# Nanobody design against an Acinetobacter Knr4/Smi1-like protein

The target is a Knr4/Smi1-like domain-containing protein from Acinetobacter sp. VT 511.

Target sequence: MGEGCTPETQQSIEDFEQKHNVKLPAAYRALLLEFGACNFGDPALYSVKELSWAYPDFLEVYREYEKEYELPADLQPFPIGGFGEGSMAILDQNSGKVLMLIHDAGETPLREIAVDFNELMTMLAESAIWVQEQMN

Starting nanobody: QVQLQESGGGLVQPGGSLRLSCAASGFTISSYFMRWYRQAPGEEREFVAFIRPRGRGTNYADSVKGRFTISRDNGKNTLYLQMNSLKPEDTAVYFCVASTFSKPPSWGQGTQVTVSS

Modelled complex:
Amino acid sequence: MGEGCTPETQQSIEDFEQKHNVKLPAAYRALLLEFGACNFGDPALYSVKELSWAYPDFLEVYREYEKEYELPADLQPFPIGGFGEGSMAILDQNSGKVLMLIHDAGETPLREIAVDFNELMTMLAESAIWVQEQMN
Amino acid sequence: QVQLQESGGGLVQPGGSLRLSCAASGFTISSYFMRWYRQAPGEEREFVAFIRPRGRGTNYADSVKGRFTISRDNGKNTLYLQMNSLKPEDTAVYFCVASTFSKPPSWGQGTQVTVSS
């Protein structure tokens, strides 16, 4: 998923942002610059390399979800990671919440998983030692 | 690991029909986003058709609506593209694509469709 704890460079993030005409959410950007994705739990955060395939896929799928579901009108989602079962973690830039976008949803396509990015990071930080030990 | 094998391509006259198949292994297609893309020589890959997990919904490029139908047979773990009323503009290599949000999209090798008199 994200391989190792290698910080992203400012240039790699800017290259992605320019290519897709988008800005990463500030907290996620800061994490990537300081630590990289540094996978240590579920969801596994996307590195910039992983965003290169995840972001276009998100746009295509999200467009279909907008046709099928009554999604919150003020939602401004950005994909930040994937769950092992196939769903996506998104950061709603309007509310600051982290939501699960359920890939095989029936009636309910979204579920709140954290009140903000910091809460998600706190949840994931407890497993950082375990992930690092397993990757050695 | 996800493996996809397309078949059913060939040469057909305008107005004809073909059915493409994509046999999947290493995963259950009902749990994946499944797509068809195509690529004509010298052009970028073009979206053709999409089917959601669990068969919820489908979507098509405007250029193929009403002529092409995407479907799947979960018992055979196989994706299909039924192509009717074929036009020379449909000439391309057709690719089967599978994805979830946790893994990069997996692409098949493609099957050539040629529509010519």

The site on the target includes a helical face carrying Trp53, Val61, Tyr65 and the acidic Asp57, Glu60, Glu64 and Glu68. Beside it lie the strands and loops formed by Gly82 to Met88 and Leu101 to Ala105.

All structures and changes in binding described here come from computation, not experiment. Numbering is sequential along each chain, not by an antibody scheme. Substitutions are always in the nanobody, and each mutant is compared with the baseline, the best design so far.

## The acidic helix and the loop around target His103

The first mutant is Arg35Trp + Arg56Leu + Asn59Glu. Arg35 in CDR1 forms salt bridges with target Asp57 and Glu60. In CDR2, Arg56 rests on target Gly106 and Asn59 hydrogen-bonds to target Glu64. The calculation strongly disfavors the mutant and finds no reliable pose. Removing positive charges and adding a negative one probably suits this acidic surface poorly.

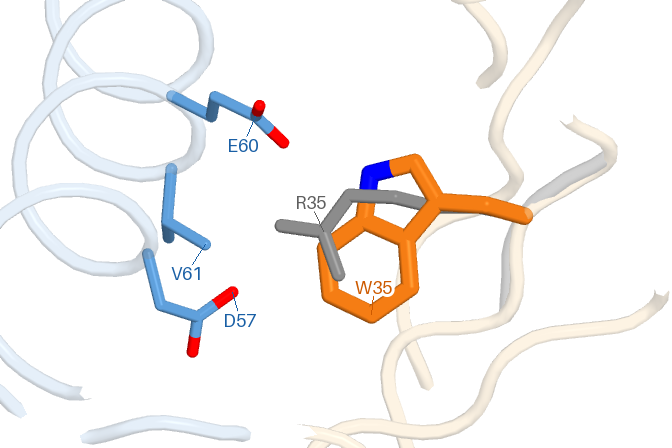
Arg35Trp laid onto the baseline pose, with the old side chain gray, the new one orange, and target Asp57, Glu60 and Val61 blue. Each close-up shows one of several predicted models, with close polar atoms joined by dashes; a bond that most other predictions lack is treated as absent in the text.

Arg54Asn + Thr100His + Lys103His replaces a CDR2 salt bridge to target Asp104, a CDR3 threonine lying against target Gly86 and His103, and a lysine that grazes target Trp53. It is predicted to be tolerated, with no gain, and is not kept. Binder His100 still meets target Gly86, while Asn54 makes only faint contact, suggesting that the salt bridge is dispensable.

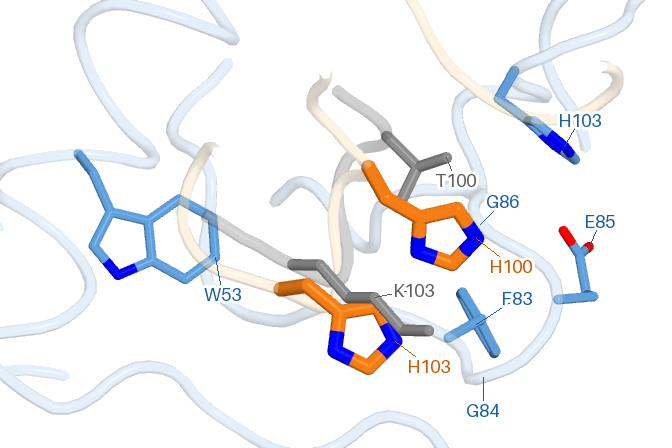
Thr100His and Lys103His with target Trp53, Gly86 and His103.

Pro53Ala + Arg54Gly + Lys103Arg revisits two of those positions and changes a proline that sits against target His103 and Asp104. The mutant is favored by the calculation and becomes the baseline. Ala53 keeps the proline's contacts. Binder Phe50, Arg52 and Phe101 gain packing with target Glu60, Glu68 and Asp57, respectively, while Asn59 loses its bond to target Glu64. A more flexible CDR2 may settle better against the helix, though no single substitution can be credited.

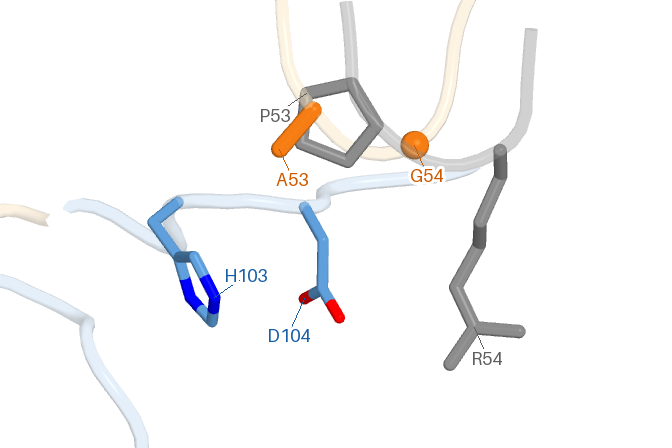
Pro53Ala and Arg54Gly beside target His103 and Asp104.

In Ser31Tyr + Ala53Tyr + Asn59Lys, the CDR1 serine being replaced bonds to target His103 through its backbone, the alanine touches the same loop, and the asparagine only skims the helix. The mutant is far less likely to bind, by the model, and cannot be placed with confidence. Two tyrosines may crowd the target loop.

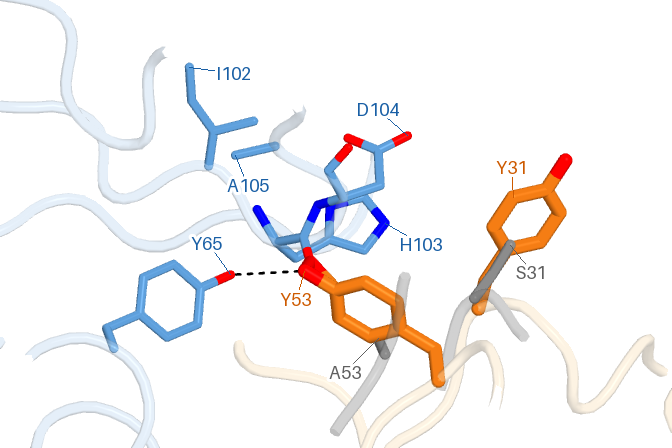
Ala53Tyr and Ser31Tyr near target Tyr65, His103 and Asp104.

Ser31Asp + Phe50Leu + Ala53Ile changes the same two loop contacts, along with Phe50, which leans on target Glu60. It is predicted to be severely damaging, and no dependable complex emerges. The new aspartate may repel target Asp104, isoleucine may be too bulky, or leucine may cover the helix less well than a ring.

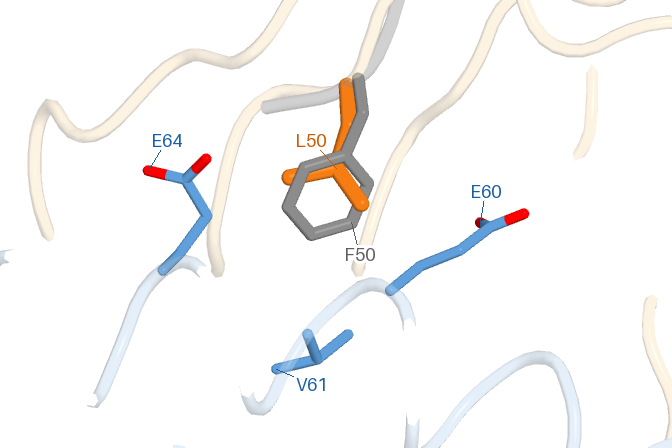
Phe50Leu opposite target Glu60, Val61 and Glu64.

## The helical face and the neighboring strands

Phe50His + Ser102Gln + Arg103Tyr alters that ring again, plus two CDR3 residues. Ser102 touches target Gly82 and bonds to the backbone of target Phe83, while Arg103 brushes target Trp53. The combination is predicted to destabilize the complex greatly. His50 hydrogen-bonds to target Glu60 and Glu64, and Gln102 to the backbone of target Gly84, but binder Ser31 and Phe33 lose their hold on target His103. The new polar contacts apparently fail to make up for that loss.

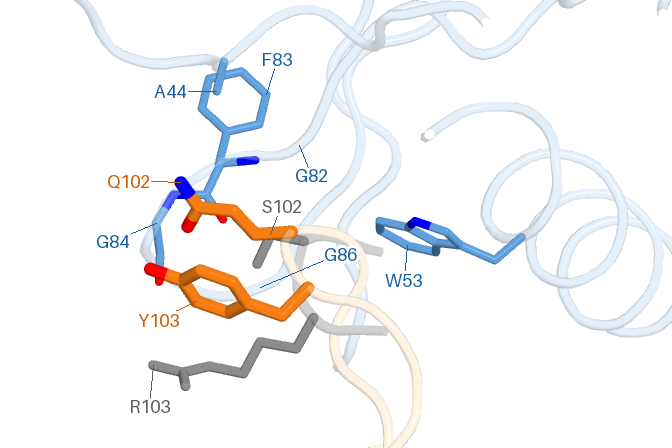
Ser102Gln and Arg103Tyr with target Trp53, Gly82, Phe83 and Gly84.

Gly55Ser + Gly57Thr adds side chains to CDR2, where Gly55 has no steady partner and Gly57 lightly touches target Glu64 and Glu68. The pair is predicted to be tolerated but no better, so the baseline stands. Thr57 hydrogen-bonds to target Glu68 and Asn59 regains target Glu64. Packing lost by binder Phe50, Arg52 and Thr100 may cancel these gains.

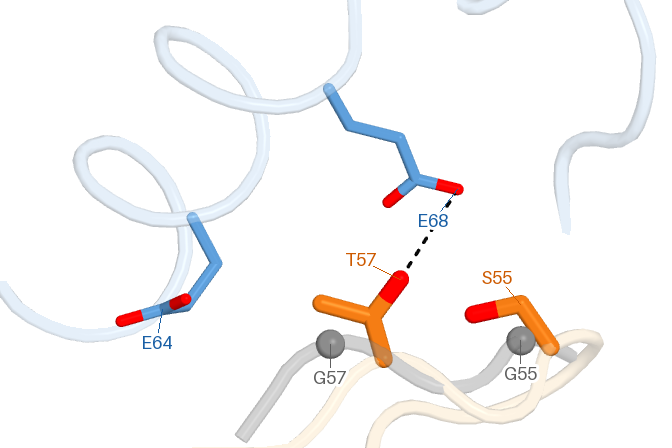
Gly57Thr and Gly55Ser beside target Glu64 and Glu68.

Gly57Thr + Thr100Val + Arg103Pro repeats the threonine, removes the hydroxyl from the residue against target Gly86 and His103, and replaces the arginine near target Trp53. It is heavily disfavored by the calculation, with no convincing binding mode. Since Thr57 is tolerated in the preceding mutant, suspicion falls on CDR3, where proline could distort the backbone or the hydroxyl could be missed.

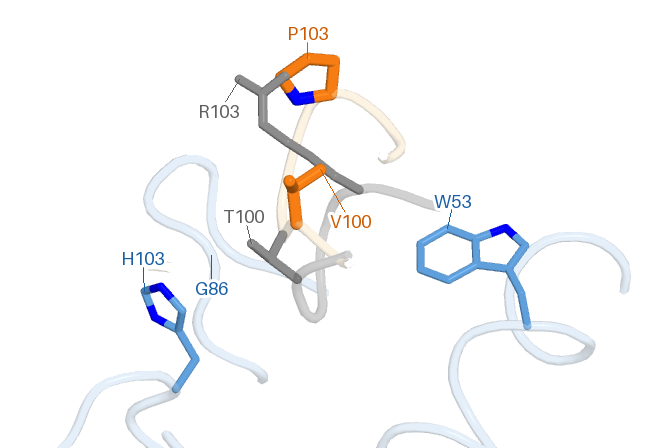
Thr100Val and Arg103Pro laid onto the baseline pose, with target Trp53, Gly86 and His103.

Ser31Lys + Gly54Lys + Pro104Met changes the serine bonded to target His103, a glycine at the edge of target Asp104, and a proline resting on target Trp53. By the model, this mutant is less likely to bind. Lys31 keeps the backbone bond, Lys54 reaches target Asp104, and Met104 still covers the tryptophan. These contacts do not explain the decline, although binder Arg52 loses a hydrogen bond to target Tyr65.

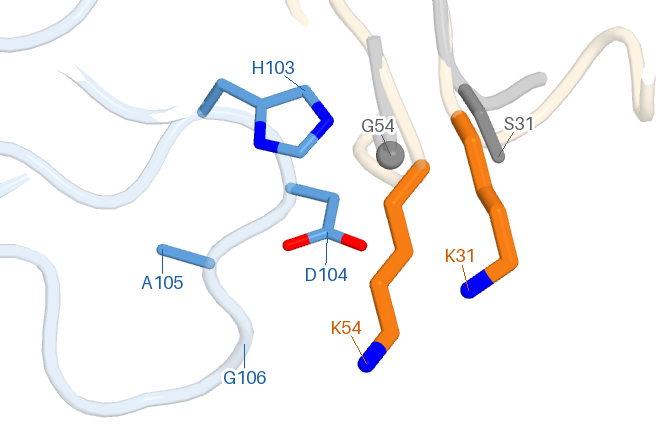
Ser31Lys and Gly54Lys along the target loop from His103 to Gly106.

Arg35Asn + Gly57Asp + Ser102Asn replaces the arginine paired with target Asp57 and Glu60, the glycine near target Glu64 and Glu68, and the serine bonded to target Phe83. It is predicted to be highly damaging, and its pose is unresolved. As in the first mutant, the likely cause is the loss of Arg35 combined with a new acid facing the acidic helix.

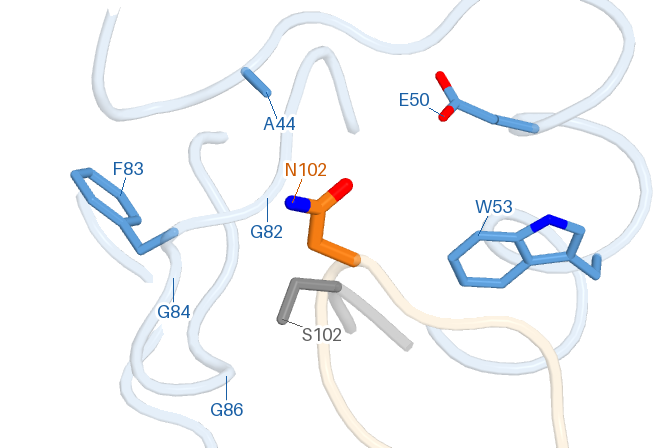
Ser102Asn laid onto the baseline pose, near target Trp53, Gly82, Phe83 and Gly84.

## The pocket between helix and strands

Ser31Arg + Phe101Leu pairs another change beside target His103 with one in CDR3. Phe101 sits among target Asp57, Val61, Ser87, Met88, Leu101 and His103, and its backbone bonds to target Tyr46 and Gly86. The mutant is predicted to destabilize the complex. Arg31 gains a salt bridge to target Asp104, and the leucine keeps the backbone bonds but no longer reaches target Asp57 or Ser87. An underfilled pocket is one plausible cause, and binder Arg52 also loses its bond to target Tyr65 again.

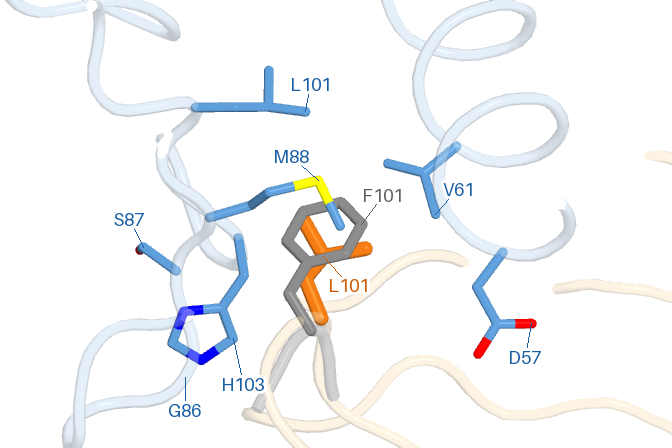
Phe101Leu among target Asp57, Val61, Ser87, Met88, Leu101 and His103.

Ser99Glu + Thr100Leu changes the two preceding residues: Ser99 hydrogen-bonds to target Asp57, and Thr100 lies against target Gly86 and His103. The calculation strongly disfavors the pair and gives no trustworthy placement. Glutamate probably repels the aspartate, and leucine may fit poorly beside the pocket.

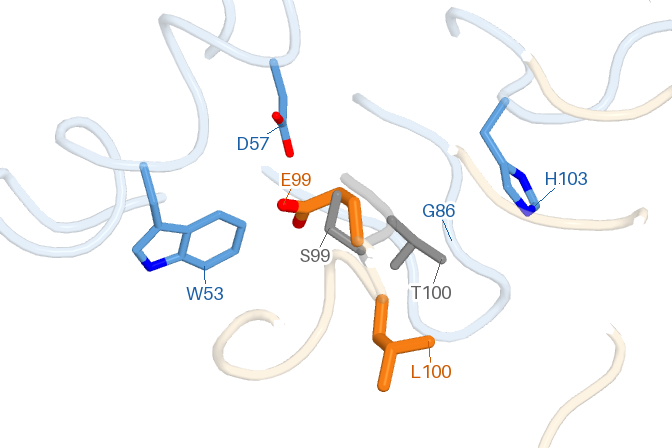
Thr100Leu and Ser99Glu laid onto the baseline pose, with target Trp53, Asp57, Gly86 and His103.

Phe101Leu + Arg103Pro changes the pocket residue and the arginine that brushes target Trp53. This mutant is much less likely to bind, by the model, and has no reliable pose. The earlier leucine mutant still docks, whereas neither mutant with Pro103 does so confidently. Proline, which restricts the backbone and lacks an amide hydrogen, may therefore disrupt the shape of CDR3.

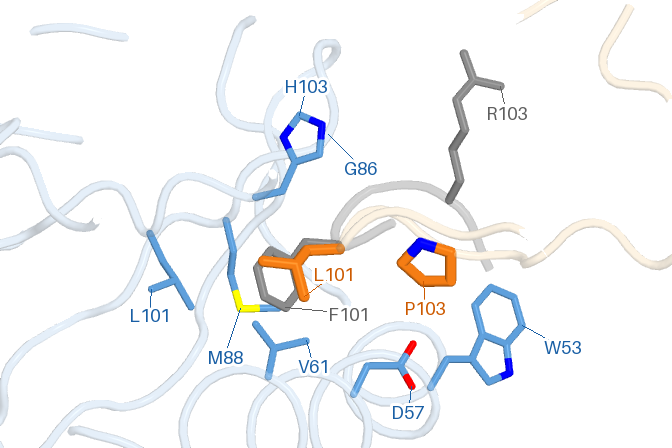
Phe101Leu and Arg103Pro with target Trp53, Val61, Met88 and His103.

## CDR2 and the end of the helix

Gly55Ser + Arg56Gly + Gly57Thr rewrites a stretch in which Gly55 and Arg56 have no lasting contact and Gly57 only grazes target Glu64 and Glu68. It is predicted to be advantageous, and all three substitutions are carried forward. Ser55 and Thr57 both hydrogen-bond to target Glu68, and Asn59 bonds to target Glu64 again. Only Arg56Gly separates this mutant from the neutral Gly55Ser + Gly57Thr, so glycine may give the turn the freedom to aim both hydroxyls at the carboxylate.

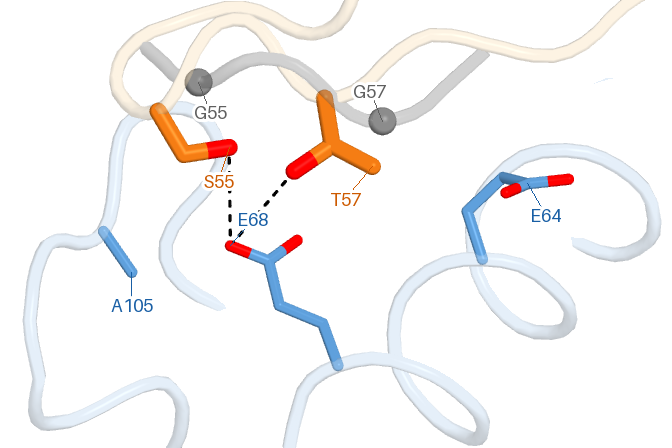
Gly57Thr and Gly55Ser with target Glu64, Glu68 and Ala105.

Ala53Asn + Asn59Lys replaces the alanine against target His103 and Asp104 and the asparagine now bonded to target Glu64. It is predicted to destabilize the complex severely, leaving no credible pose. Position 53 may lack room for asparagine. Lysine might seem suited to a glutamate, but it is long and could also approach target Lys67. The two effects cannot be separated.

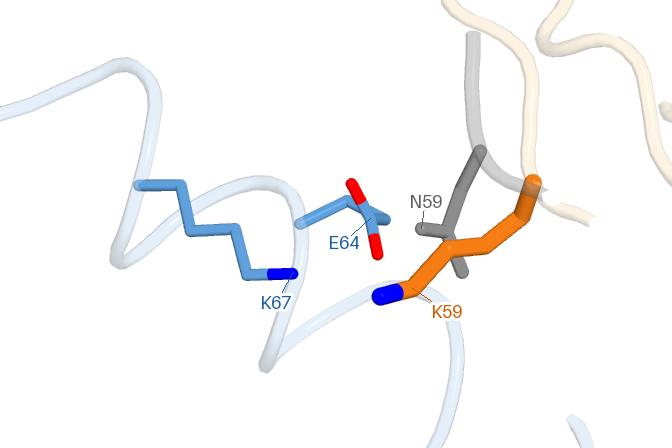
Asn59Lys near target Glu64 and Lys67.

## CDR3 at the pocket and strand edge

Phe101Trp + Ser102Phe changes the ring in the pocket and the serine that contacts target Gly82 and Phe83. The pair is favored by the calculation and becomes the baseline. Trp101 retains the pocket packing and both backbone bonds, reaches target Tyr65, and hydrogen-bonds to target Asp57. Phe102 gives up the serine's hydrogen bond but spreads over target Met1, Gly82, Phe83 and Gly84. The indole probably fills the pocket more fully, while the target glycines leave flat backbone for a ring to cover. Either substitution, or both, could account for the gain.

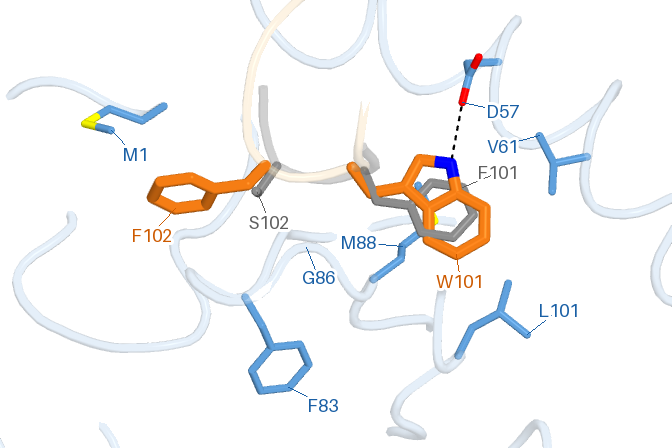
Phe101Trp and Ser102Phe with target Met1, Asp57, Val61, Phe83 and Met88.

## The interface as a whole

This last baseline is the best design, and the calculation strongly favors it over the starting nanobody. It carries Pro53Ala + Arg54Gly + Gly55Ser + Arg56Gly + Gly57Thr + Phe101Trp + Ser102Phe + Lys103Arg.

Final nanobody: QVQLQESGGGLVQPGGSLRLSCAASGFTISSYFMRWYRQAPGEEREFVAFIRAGSGTTNYADSVKGRFTISRDNGKNTLYLQMNSLKPEDTAVYFCVASTWFRPPSWGQGTQVTVSS

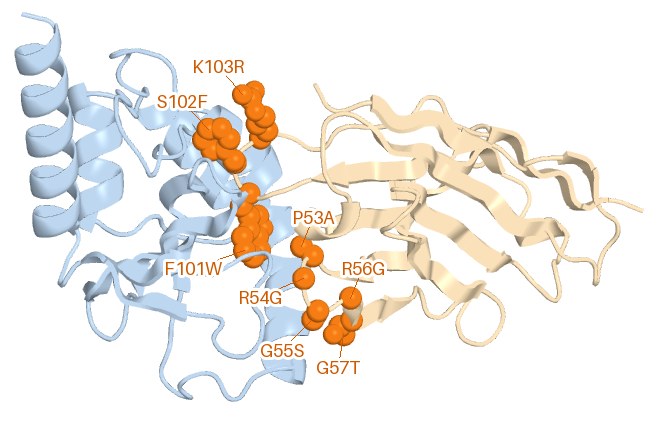
The final complex, with the target pale blue, the nanobody pale orange, and side chains that differ from the start as orange spheres.

The predictions favor a binder with a large aromatic residue at position 101, seated in the pocket around target Val61 and Met88, and a second ring at 102 over the strand edge. Along the acidic helix they favor complementary polar groups: binder Arg35 for target Asp57 and Glu60, and binder Arg52, Ser55 and Thr57 for target Glu68. Small residues at binder positions 53, 54 and 56 appear to help CDR2 fit, while binder Ser31, Phe33 and Thr100 hold target His103.

The features to avoid are inferred from mutants with several substitutions, so each is less certain alone. The predictions disfavor replacing Arg35, pointing acids at the helix, enlarging position 53, and placing lysine at 59, leucine at 101 or proline at 103. They also show no benefit from extra positive charge near target Asp104, which suggests that a cation helps only where it fits.